# Reading an antibody interface on a DUF4160 protein

An arginine stands out near the end of a helical stretch in the DUF4160 domain-containing protein from Anaerovibrio, placing a positive charge beside a patch of tyrosine, leucine and tryptophan. This protein is our target, and the binder is an antibody Fv. All structures and binding outcomes here are computed from modelled interfaces rather than measured.

Target sequence: MPTVIKLGAYTIFIWTNDHEPVHVHVCKGSPHENATKIMVPADGSPYVEHNKDKIPNKDMKTILRWIAQNKGRIYLMWYRIHQD

Starting binder: VH: DVQLQESGPSLVKPSQTLSLTCSVTGDSITRGLWSWIRKFPGNRLEYMGYVMYSGFKIYNPSLKSRISITRDTSKNQYYLDLNSVTTEDTATYYCANIYRDYWGQGTLVTVSA VL: DIVLTQSPATLSVTPGNSVSLSCRASQSVDDELHWYQQKSHESPRLLIKFEDELASGIPSRFSGSGSGTDFTLSINSVETEDFGMYFCQQTFSQHLTFGGGTKLEIK

The predicted pose of the binder on its target:
Amino acid sequence: MPTVIKLGAYTIFIWTNDHEPVHVHVCKGSPHENATKIMVPADGSPYVEHNKDKIPNKDMKTILRWIAQNKGRIYLMWYRIHQD
Amino acid sequence: DVQLQESGPSLVKPSQTLSLTCSVTGDSITRGLWSWIRKFPGNRLEYMGYVMYSGFKIYNPSLKSRISITRDTSKNQYYLDLNSVTTEDTATYYCANIYRDYWGQGTLVTVSA
Amino acid sequence: DIVLTQSPATLSVTPGNSVSLSCRASQSVDDELHWYQQKSHESPRLLIKFEDELASGIPSRFSGSGSGTDFTLSINSVETEDFGMYFCQQTFSQHLTFGGGTKLEIK
């Protein structure tokens, strides 16, 4: 699955059946259904939709900052996965 | 078939804003990734920026204070505005969708007093 | 930014011979390296996408190889219509960049 980004102990990923609005899933280890969901709007800062994987606040801040600085890479991944 | 066509001035004075239009026919700009790219004298290519289907935009950091890329989906057009131009902005400007390999034919813009 | 360094700057070849063009990235771009051809007075044309996938309508004498930081465009049995500029380009970073180009010219 070429849509996985490793960030320390965390995996940031996009499902092939995900739909807009653009978002990513984040978990420790391998991708799974209960991964935390972070919305990545075209305009504005990323924000947590839900934190089902219970990512600690300190790690969440780091993840959100990385996503904010790498929105372009996430959008290119999203386009590559869902273009048809 | 898909066509991209650049339009705008061929001559711009220093300190002014260079404004170009890309008119797209045969495909919708609400899908894909739509770019501005320029070729300097000496054959160097520079990727200026893009706008995506979602409205998401990225600009080349060397241009980010001067560049704006916008679109009008009702006209199926997207635009380049480059502020405060100098003679170093003289180039052939292309609109493109690089993933589909759609390119306009290019328009030479000369910046000269 | 990811710098793409192409070599040689100019490559002279007799039609019928084979050549290889190099593109080196300042950091890994995985497989997100693409090759373009641009002839005089024409717009660029995609040759190879994602390091080794031949673009639609491109002759099989063109091929791409490499990964990570080192990439090669190969042209088997160069034809007269192949002379012009060749650029590599990466889509790994959100800030897309081109290489400086290689000019392929008749020897």

Binder residues carry H: or L: for the heavy or light chain, and target residues have no prefix. Numbering is sequential along each chain.

That arginine, Arg80, initially forms salt bridges with L:Asp31 and L:Glu32 and lies against L:Phe50. The heavy chain covers Tyr75, Leu76 and Tyr79, while CDR-L3 meets the helix around Gly72. Each mutant is built on the current lead, the best design so far, and compared with it.

## H:Tyr53 to Phe

H:Tyr53, in CDR-H2, rests against Tyr79, and the swap removes its hydroxyl. This mutant is predicted to be a much improved binder and becomes the current lead.

The phenylalanine keeps Tyr79 and adds Glu20, Val22, Tyr75 and Trp78, while H:Met52 gains Leu76. Without a polar tip to bury, the ring probably settles deeper into this largely hydrophobic patch.

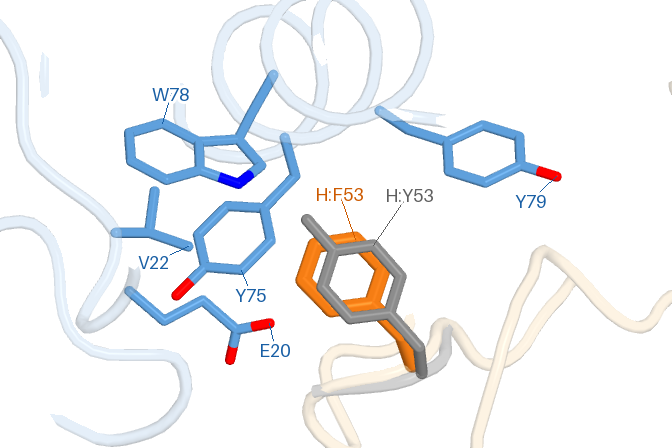
H:Tyr53 (old side chain, gray) to Phe (new, orange), with target residues Glu20, Val22, Tyr75, Trp78 and Tyr79 in blue. In every panel, a dashed line is a polar contact in that particular model; the discussion ignores those that don't recur across predictions.

## H:Phe53 to Trp and H:Phe56 to Trp

Both CDR-H2 rings grow: H:Phe53 in the patch just described, and H:Phe56 against Ala42, Lys71, Gly72 and Tyr75. The resulting sequence is predicted to bind far more loosely, so the lead stands.

No reliable binding arrangement emerges. The tryptophans may be too bulky, but there are no contacts to check that against.

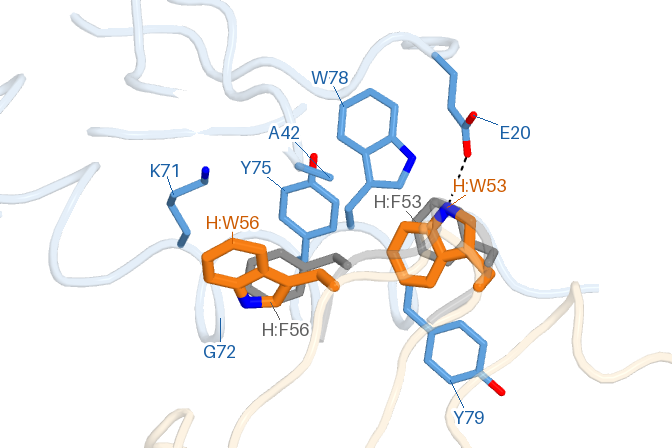
H:Phe53 and H:Phe56 to Trp, with Glu20, Ala42, Tyr75 and Tyr79.

## L:Leu96 to Phe

L:Leu96, in CDR-L3, only grazes Leu76. For predicted binding, the swap is detrimental, and it is dropped.

The ring does settle against Leu76, but H:Tyr50 loses that residue and the L:Asp31 salt bridge disappears. The added bulk seems to displace existing contacts.

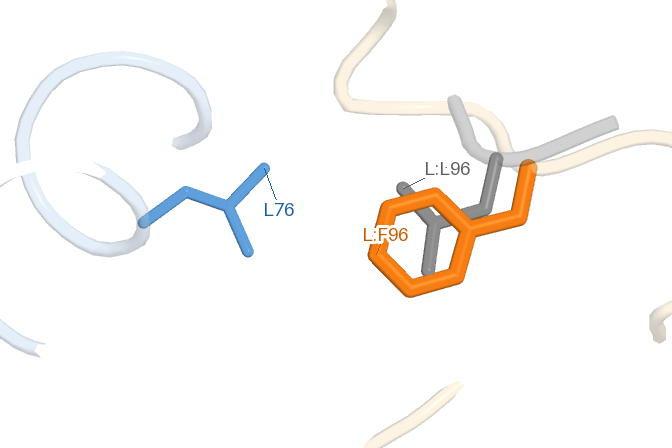
L:Leu96 to Phe, with Leu76.

## L:Phe92 to Gln and L:Gln94 to Tyr

In CDR-L3, L:Phe92 lies against Arg73, and L:Gln94 hydrogen-bonds to the backbone of Gly72 and Arg73. The computed verdict is a badly impaired binder, and neither swap is kept.

L:Gln92 merely brushes Arg80. L:Tyr94 touches Gly72, Arg73 and Leu76 without the hydrogen bonds, and heavy-chain contacts rearrange. Losing either the ring at 92 or the amide at 94 could be responsible.

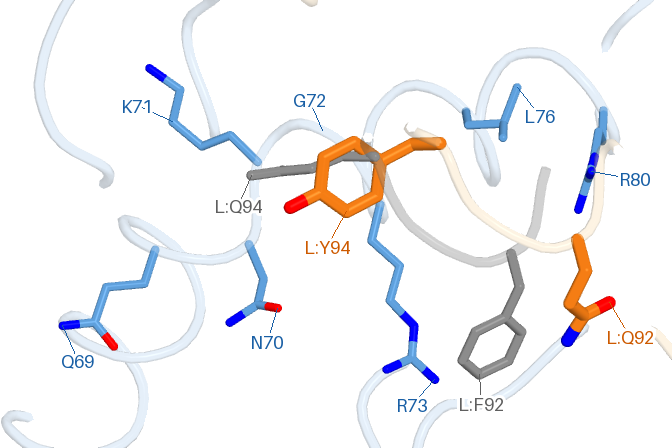
L:Phe92 to Gln and L:Gln94 to Tyr, with Gly72, Arg73, Leu76 and Arg80.

## H:Phe56 to Ile and L:Phe92 to Tyr

H:Phe56 spans Ala42, Lys71, Gly72 and Tyr75, while L:Phe92 meets Arg73. This pair is expected to bind far less tightly than the current lead and is set aside.

L:Tyr92 adds a hydrogen bond to Arg73, but H:Ile56 gives up Lys71 and Gly72, and H:Phe53 slips off Glu20 and Val22. The lost packing may outweigh the new bond.

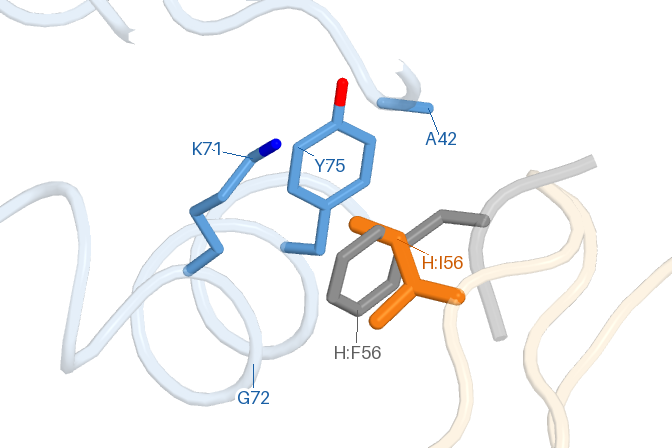
H:Phe56 to Ile, with Ala42, Lys71, Gly72 and Tyr75.

## H:Phe53 to Tyr and L:Ser93 to Thr

H:Phe53 regains its hydroxyl in the hydrophobic patch, and L:Ser93, a CDR-L3 residue skimming Leu76, gains a methyl. The mutant behaves as a severely compromised binder in the model and is discarded.

H:Tyr53 loses Val22, Tyr75 and Trp78, whereas L:Thr93 remains peripheral. Since the first mutant isolates the difference at H:53, the hydroxyl is the likelier cause.

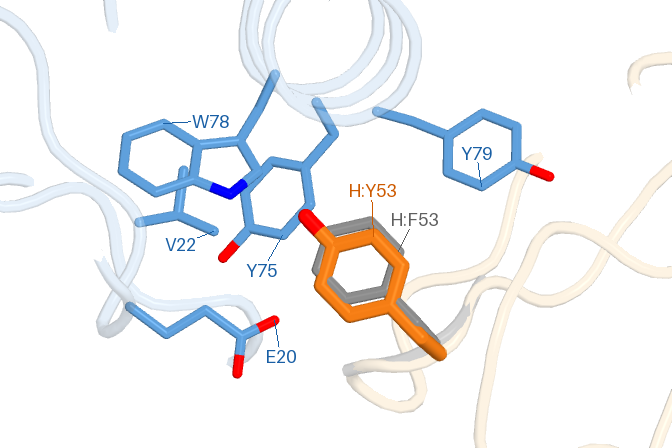
H:Phe53 to Tyr, with Glu20, Val22, Tyr75, Trp78 and Tyr79.

## L:Gln94 to His

This swap replaces the amide that bonds to the backbone of Gly72 and Arg73. The histidine sequence is predicted to bind much more loosely, so glutamine stays.

Histidine touches both residues but bonds to neither, and L:Asp31 and L:Phe50 lose Arg80. Although polar, its ring probably lacks glutamine's reach and flexibility.

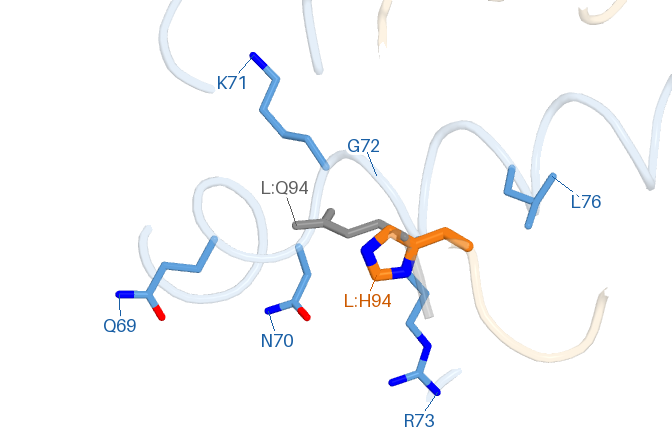
L:Gln94 to His, with Gln69, Gly72 and Arg73.

## H:Met52 to Phe and H:Tyr99 to Ser

H:Met52, in CDR-H2, lies across Tyr75, Leu76 and Tyr79, and H:Tyr99, in CDR-H3, also meets Tyr79. For modelled binding, the combination is strongly detrimental and is rejected.

The binder shifts on the target, leaving H:Phe52 against Ala42 and Tyr75. Serine still touches Tyr79 but offers little surface. Weaker support around Tyr79 is plausible, though this pair cannot separate the swaps.

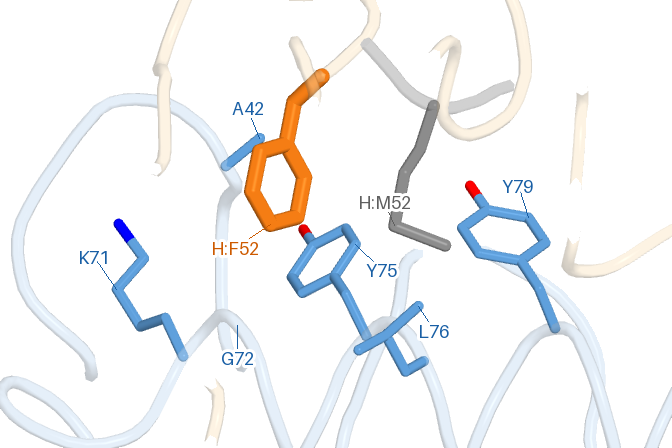
H:Met52 to Phe, with Ala42, Tyr75, Leu76 and Tyr79.

## H:Tyr99 to Val

Here only the CDR-H3 ring against Tyr79 changes. The predicted verdict is a greatly impaired binder, and tyrosine is retained.

Valine still reaches Tyr79, but H:Met52 loses Leu76 and the L:Asp31 salt bridge breaks. A short branched side chain probably cannot replace a broad aromatic face, even when the contact survives.

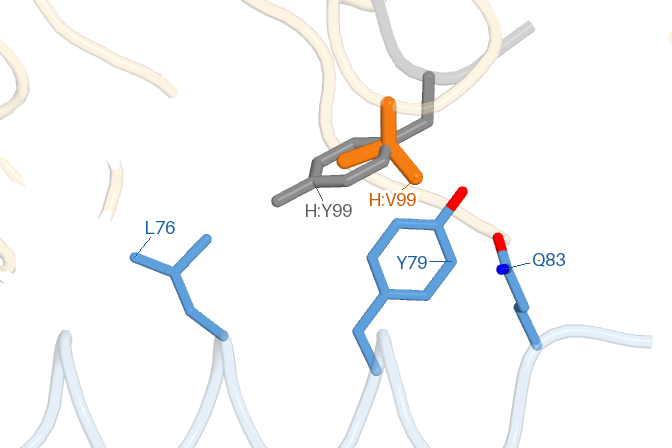
H:Tyr99 to Val, with Leu76, Tyr79 and Gln83.

## H:Gly32 to Arg and H:Phe56 to Trp

H:Gly32, in CDR-H1, hardly reaches Tyr79, while H:Phe56 occupies the surface between Ala42 and Tyr75. This mutant is expected to bind far less tightly than the current lead and goes no further.

The model finds no dependable placement, so contacts cannot explain the result. Both mutants containing H:Trp56 share this problem, which suggests crowding without isolating it.

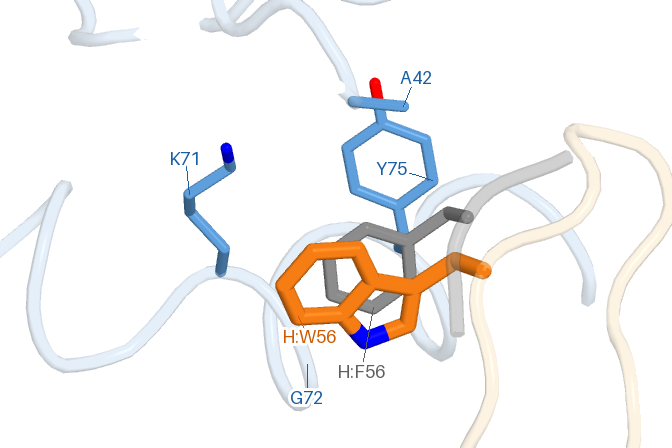
H:Phe56 to Trp, with Ala42, Lys71, Gly72 and Tyr75.

## L:Phe50 to Leu and L:Ser93 to Gln

L:Phe50, in CDR-L2, leans on Arg80, and L:Ser93 sits at the edge of Leu76. The variant is modelled as a heavily compromised binder and is dropped.

Both replacements keep those contacts, yet L:Asp31 loses its salt bridge and H:Phe53 loses Trp78. A flat ring may position arginine better than leucine does, although L:Gln93 could also contribute.

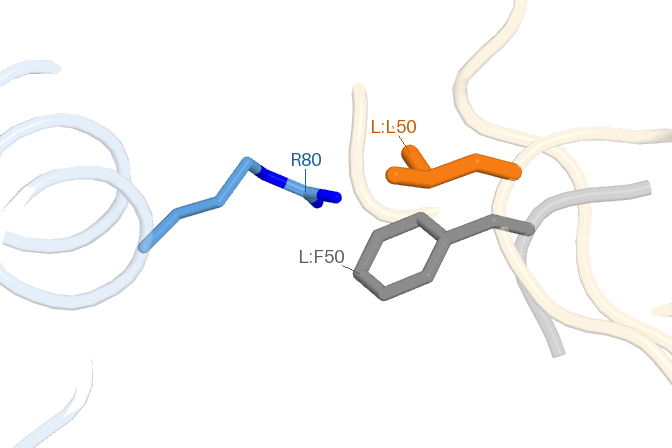
L:Phe50 to Leu, with Arg80.

## L:Phe50 to Gln and L:Gln94 to Phe

The ring against Arg80 and the amide bonded to Gly72 and Arg73 trade places. This sequence is predicted to bind far more loosely, leaving the lead unchanged.

L:Gln50 makes no lasting contact, and L:Phe94 touches the helix without hydrogen bonds. Each position apparently receives chemistry suited to the other.

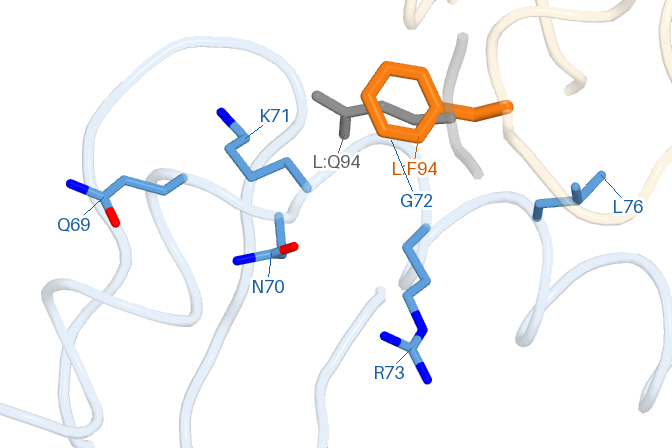
L:Gln94 to Phe, with Gln69, Gly72 and Arg73.

## L:Glu32 to Arg

L:Glu32, in CDR-L1, lies along Arg80 and forms a salt bridge with it. For predicted binding, reversing its charge is highly detrimental, so glutamate stays.

The new arginine puts a positive charge close to Arg80, and H:Tyr50 loses Leu76. Repulsion is the likely explanation.

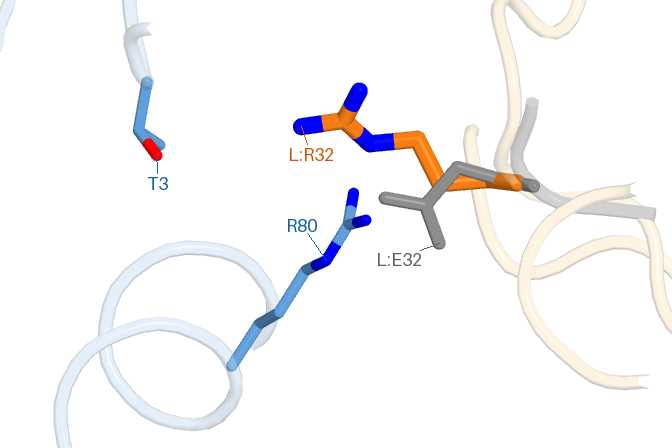
L:Glu32 to Arg, with Thr3 and Arg80.

## H:Tyr50 to Thr

H:Tyr50, in CDR-H2, rests on Leu76. The computed verdict is a much poorer binder, and the swap is rejected.

Threonine has no stable contact and the binder shifts. H:Leu33 and H:Ile58 pick up Leu76, but H:Phe53 loses Val22 and Trp78, and H:Tyr99 loses Tyr79. The large ring may help hold its neighbours in register.

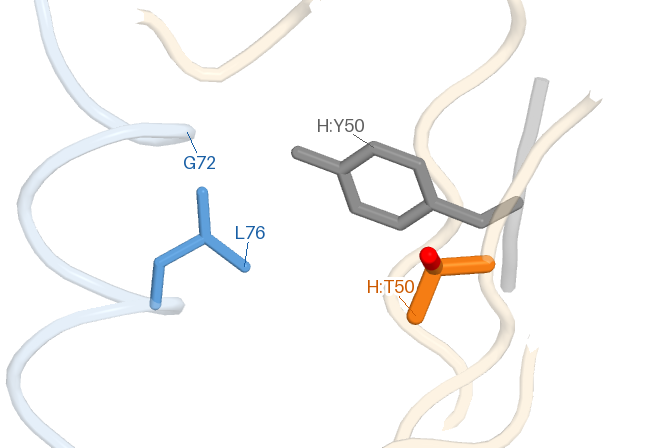
H:Tyr50 to Thr, with Gly72 and Leu76.

## L:Phe50 to Gln

The ring beside Arg80 now changes by itself. Taken alone, this swap is expected to leave binding far weaker than in the current lead, and it is not kept.

Glutamine again fails to engage, and the L:Asp31 salt bridge goes. The ring probably both covers Arg80 and orients it toward that aspartate.

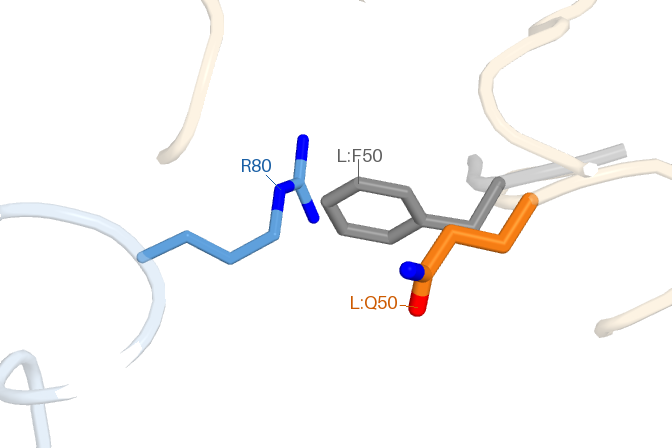
L:Phe50 to Gln, with Arg80.

## H:Met52 to Phe and H:Phe56 to Leu

H:Met52 touches Tyr75, Leu76 and Tyr79, while nearby H:Phe56 covers Ala42, Lys71, Gly72 and Tyr75. This mutant behaves as an improved binder in the model and becomes the current lead.

H:Phe52 now covers Gly72, Tyr75 and Leu76, and H:Leu56 keeps Ala42, Lys71 and Tyr75. L:Gln94 gains Asn70 and a bond to the Gln69 backbone, although H:Tyr50 loses Leu76 and H:Phe53 loses Glu20 and Trp78. The smaller leucine may make room for the new ring over Gly72. H:Phe52 fares badly alongside H:Ser99, so the credit belongs to the pair.

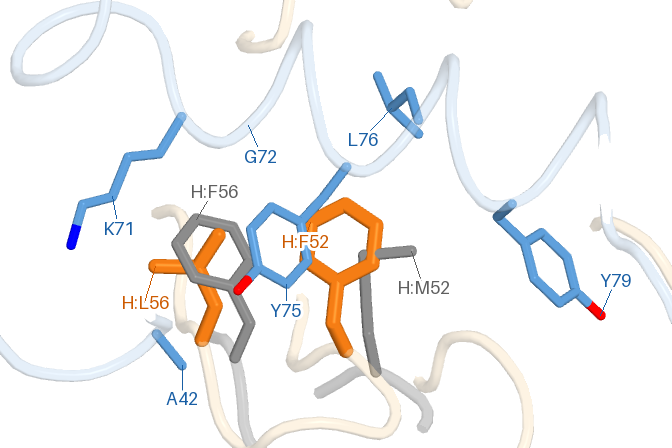
H:Met52 to Phe and H:Phe56 to Leu, with Ala42, Lys71, Gly72, Tyr75 and Leu76.

## H:Asp101 to Gly and L:Glu32 to Tyr

H:Asp101, in CDR-H3, has no persistent target contact, whereas L:Glu32 pairs with Arg80. For predicted binding, the combination is about neutral, and the lead stays.

Glycine remains uninvolved, and tyrosine lies against Arg80 without a salt bridge. Aromatic packing may compensate for the lost charge, though an effect of the glycine cannot be excluded.

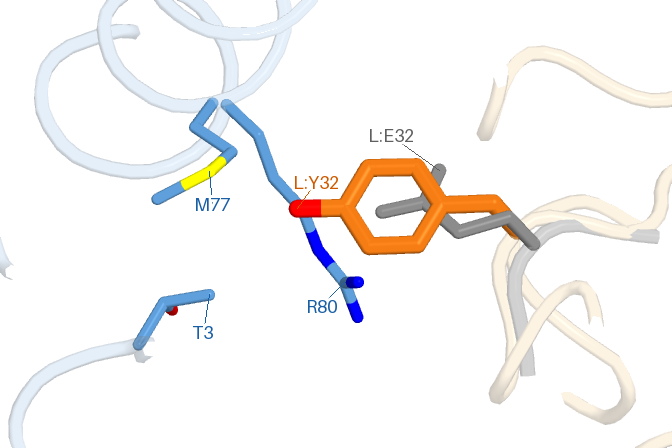
L:Glu32 to Tyr, with Thr3, Met77 and Arg80.

## H:Leu56 to Ala and L:Phe50 to Arg

H:Leu56 meets Ala42, Lys71 and Tyr75, and L:Phe50 flanks Arg80. The predicted verdict is a severely impaired binder, so neither swap is adopted.

Alanine loses Lys71, L:Arg50 brings like charge against Arg80, and the L:Asp31 salt bridge breaks. Repulsion and reduced packing could both matter, even though H:Tyr50 and H:Phe53 regain contacts.

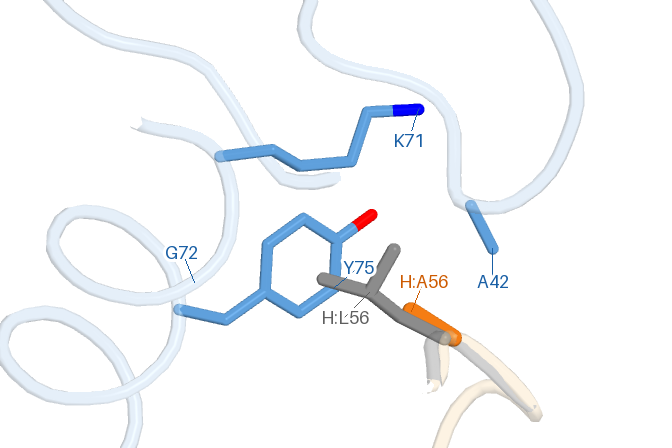
H:Leu56 to Ala, with Ala42, Lys71, Gly72 and Tyr75.

## What this target wants from a binder

The best design carries H:Met52 to Phe, H:Tyr53 to Phe and H:Phe56 to Leu. It is predicted to bind far better than the start, with a confidently modelled interface.

Final binder: VH: DVQLQESGPSLVKPSQTLSLTCSVTGDSITRGLWSWIRKFPGNRLEYMGYVFFSGLKIYNPSLKSRISITRDTSKNQYYLDLNSVTTEDTATYYCANIYRDYWGQGTLVTVSA VL: DIVLTQSPATLSVTPGNSVSLSCRASQSVDDELHWYQQKSHESPRLLIKFEDELASGIPSRFSGSGSGTDFTLSINSVETEDFGMYFCQQTFSQHLTFGGGTKLEIK

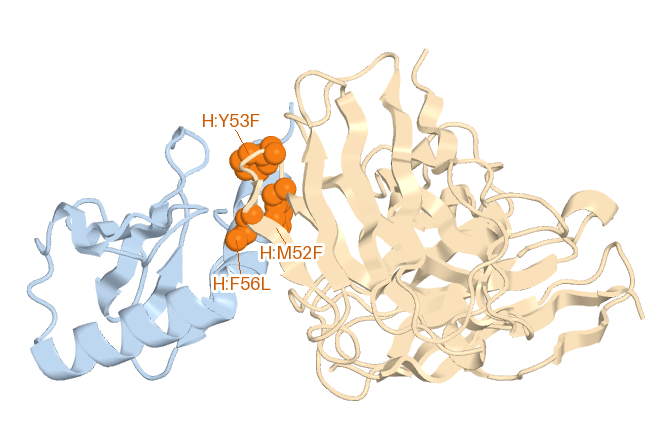
The final complex, with the target pale blue, the binder pale orange and side chains changed from the start as orange spheres.

On the heavy chain, the predictions favor closely fitted hydrophobic side chains around Tyr75, Leu76 and Tyr79. That means phenylalanine at H:53, H:Phe52 paired with H:Leu56, and tyrosines retained at H:50 and H:99. On the light chain, they favor L:Gln94 for backbone hydrogen bonds and L:Phe50 against Arg80, with L:Asp31 nearby. L:32 appears to accept glutamate or tyrosine. L:Phe92 stays against Arg73, though it is never changed alone.

The predictions argue against positive charge near Arg80, a hydroxyl at H:53, rings at L:94 or L:96, and small residues at H:50 or H:99. On the less direct evidence of paired swaps, they also disfavor tryptophan at H:53 and H:56.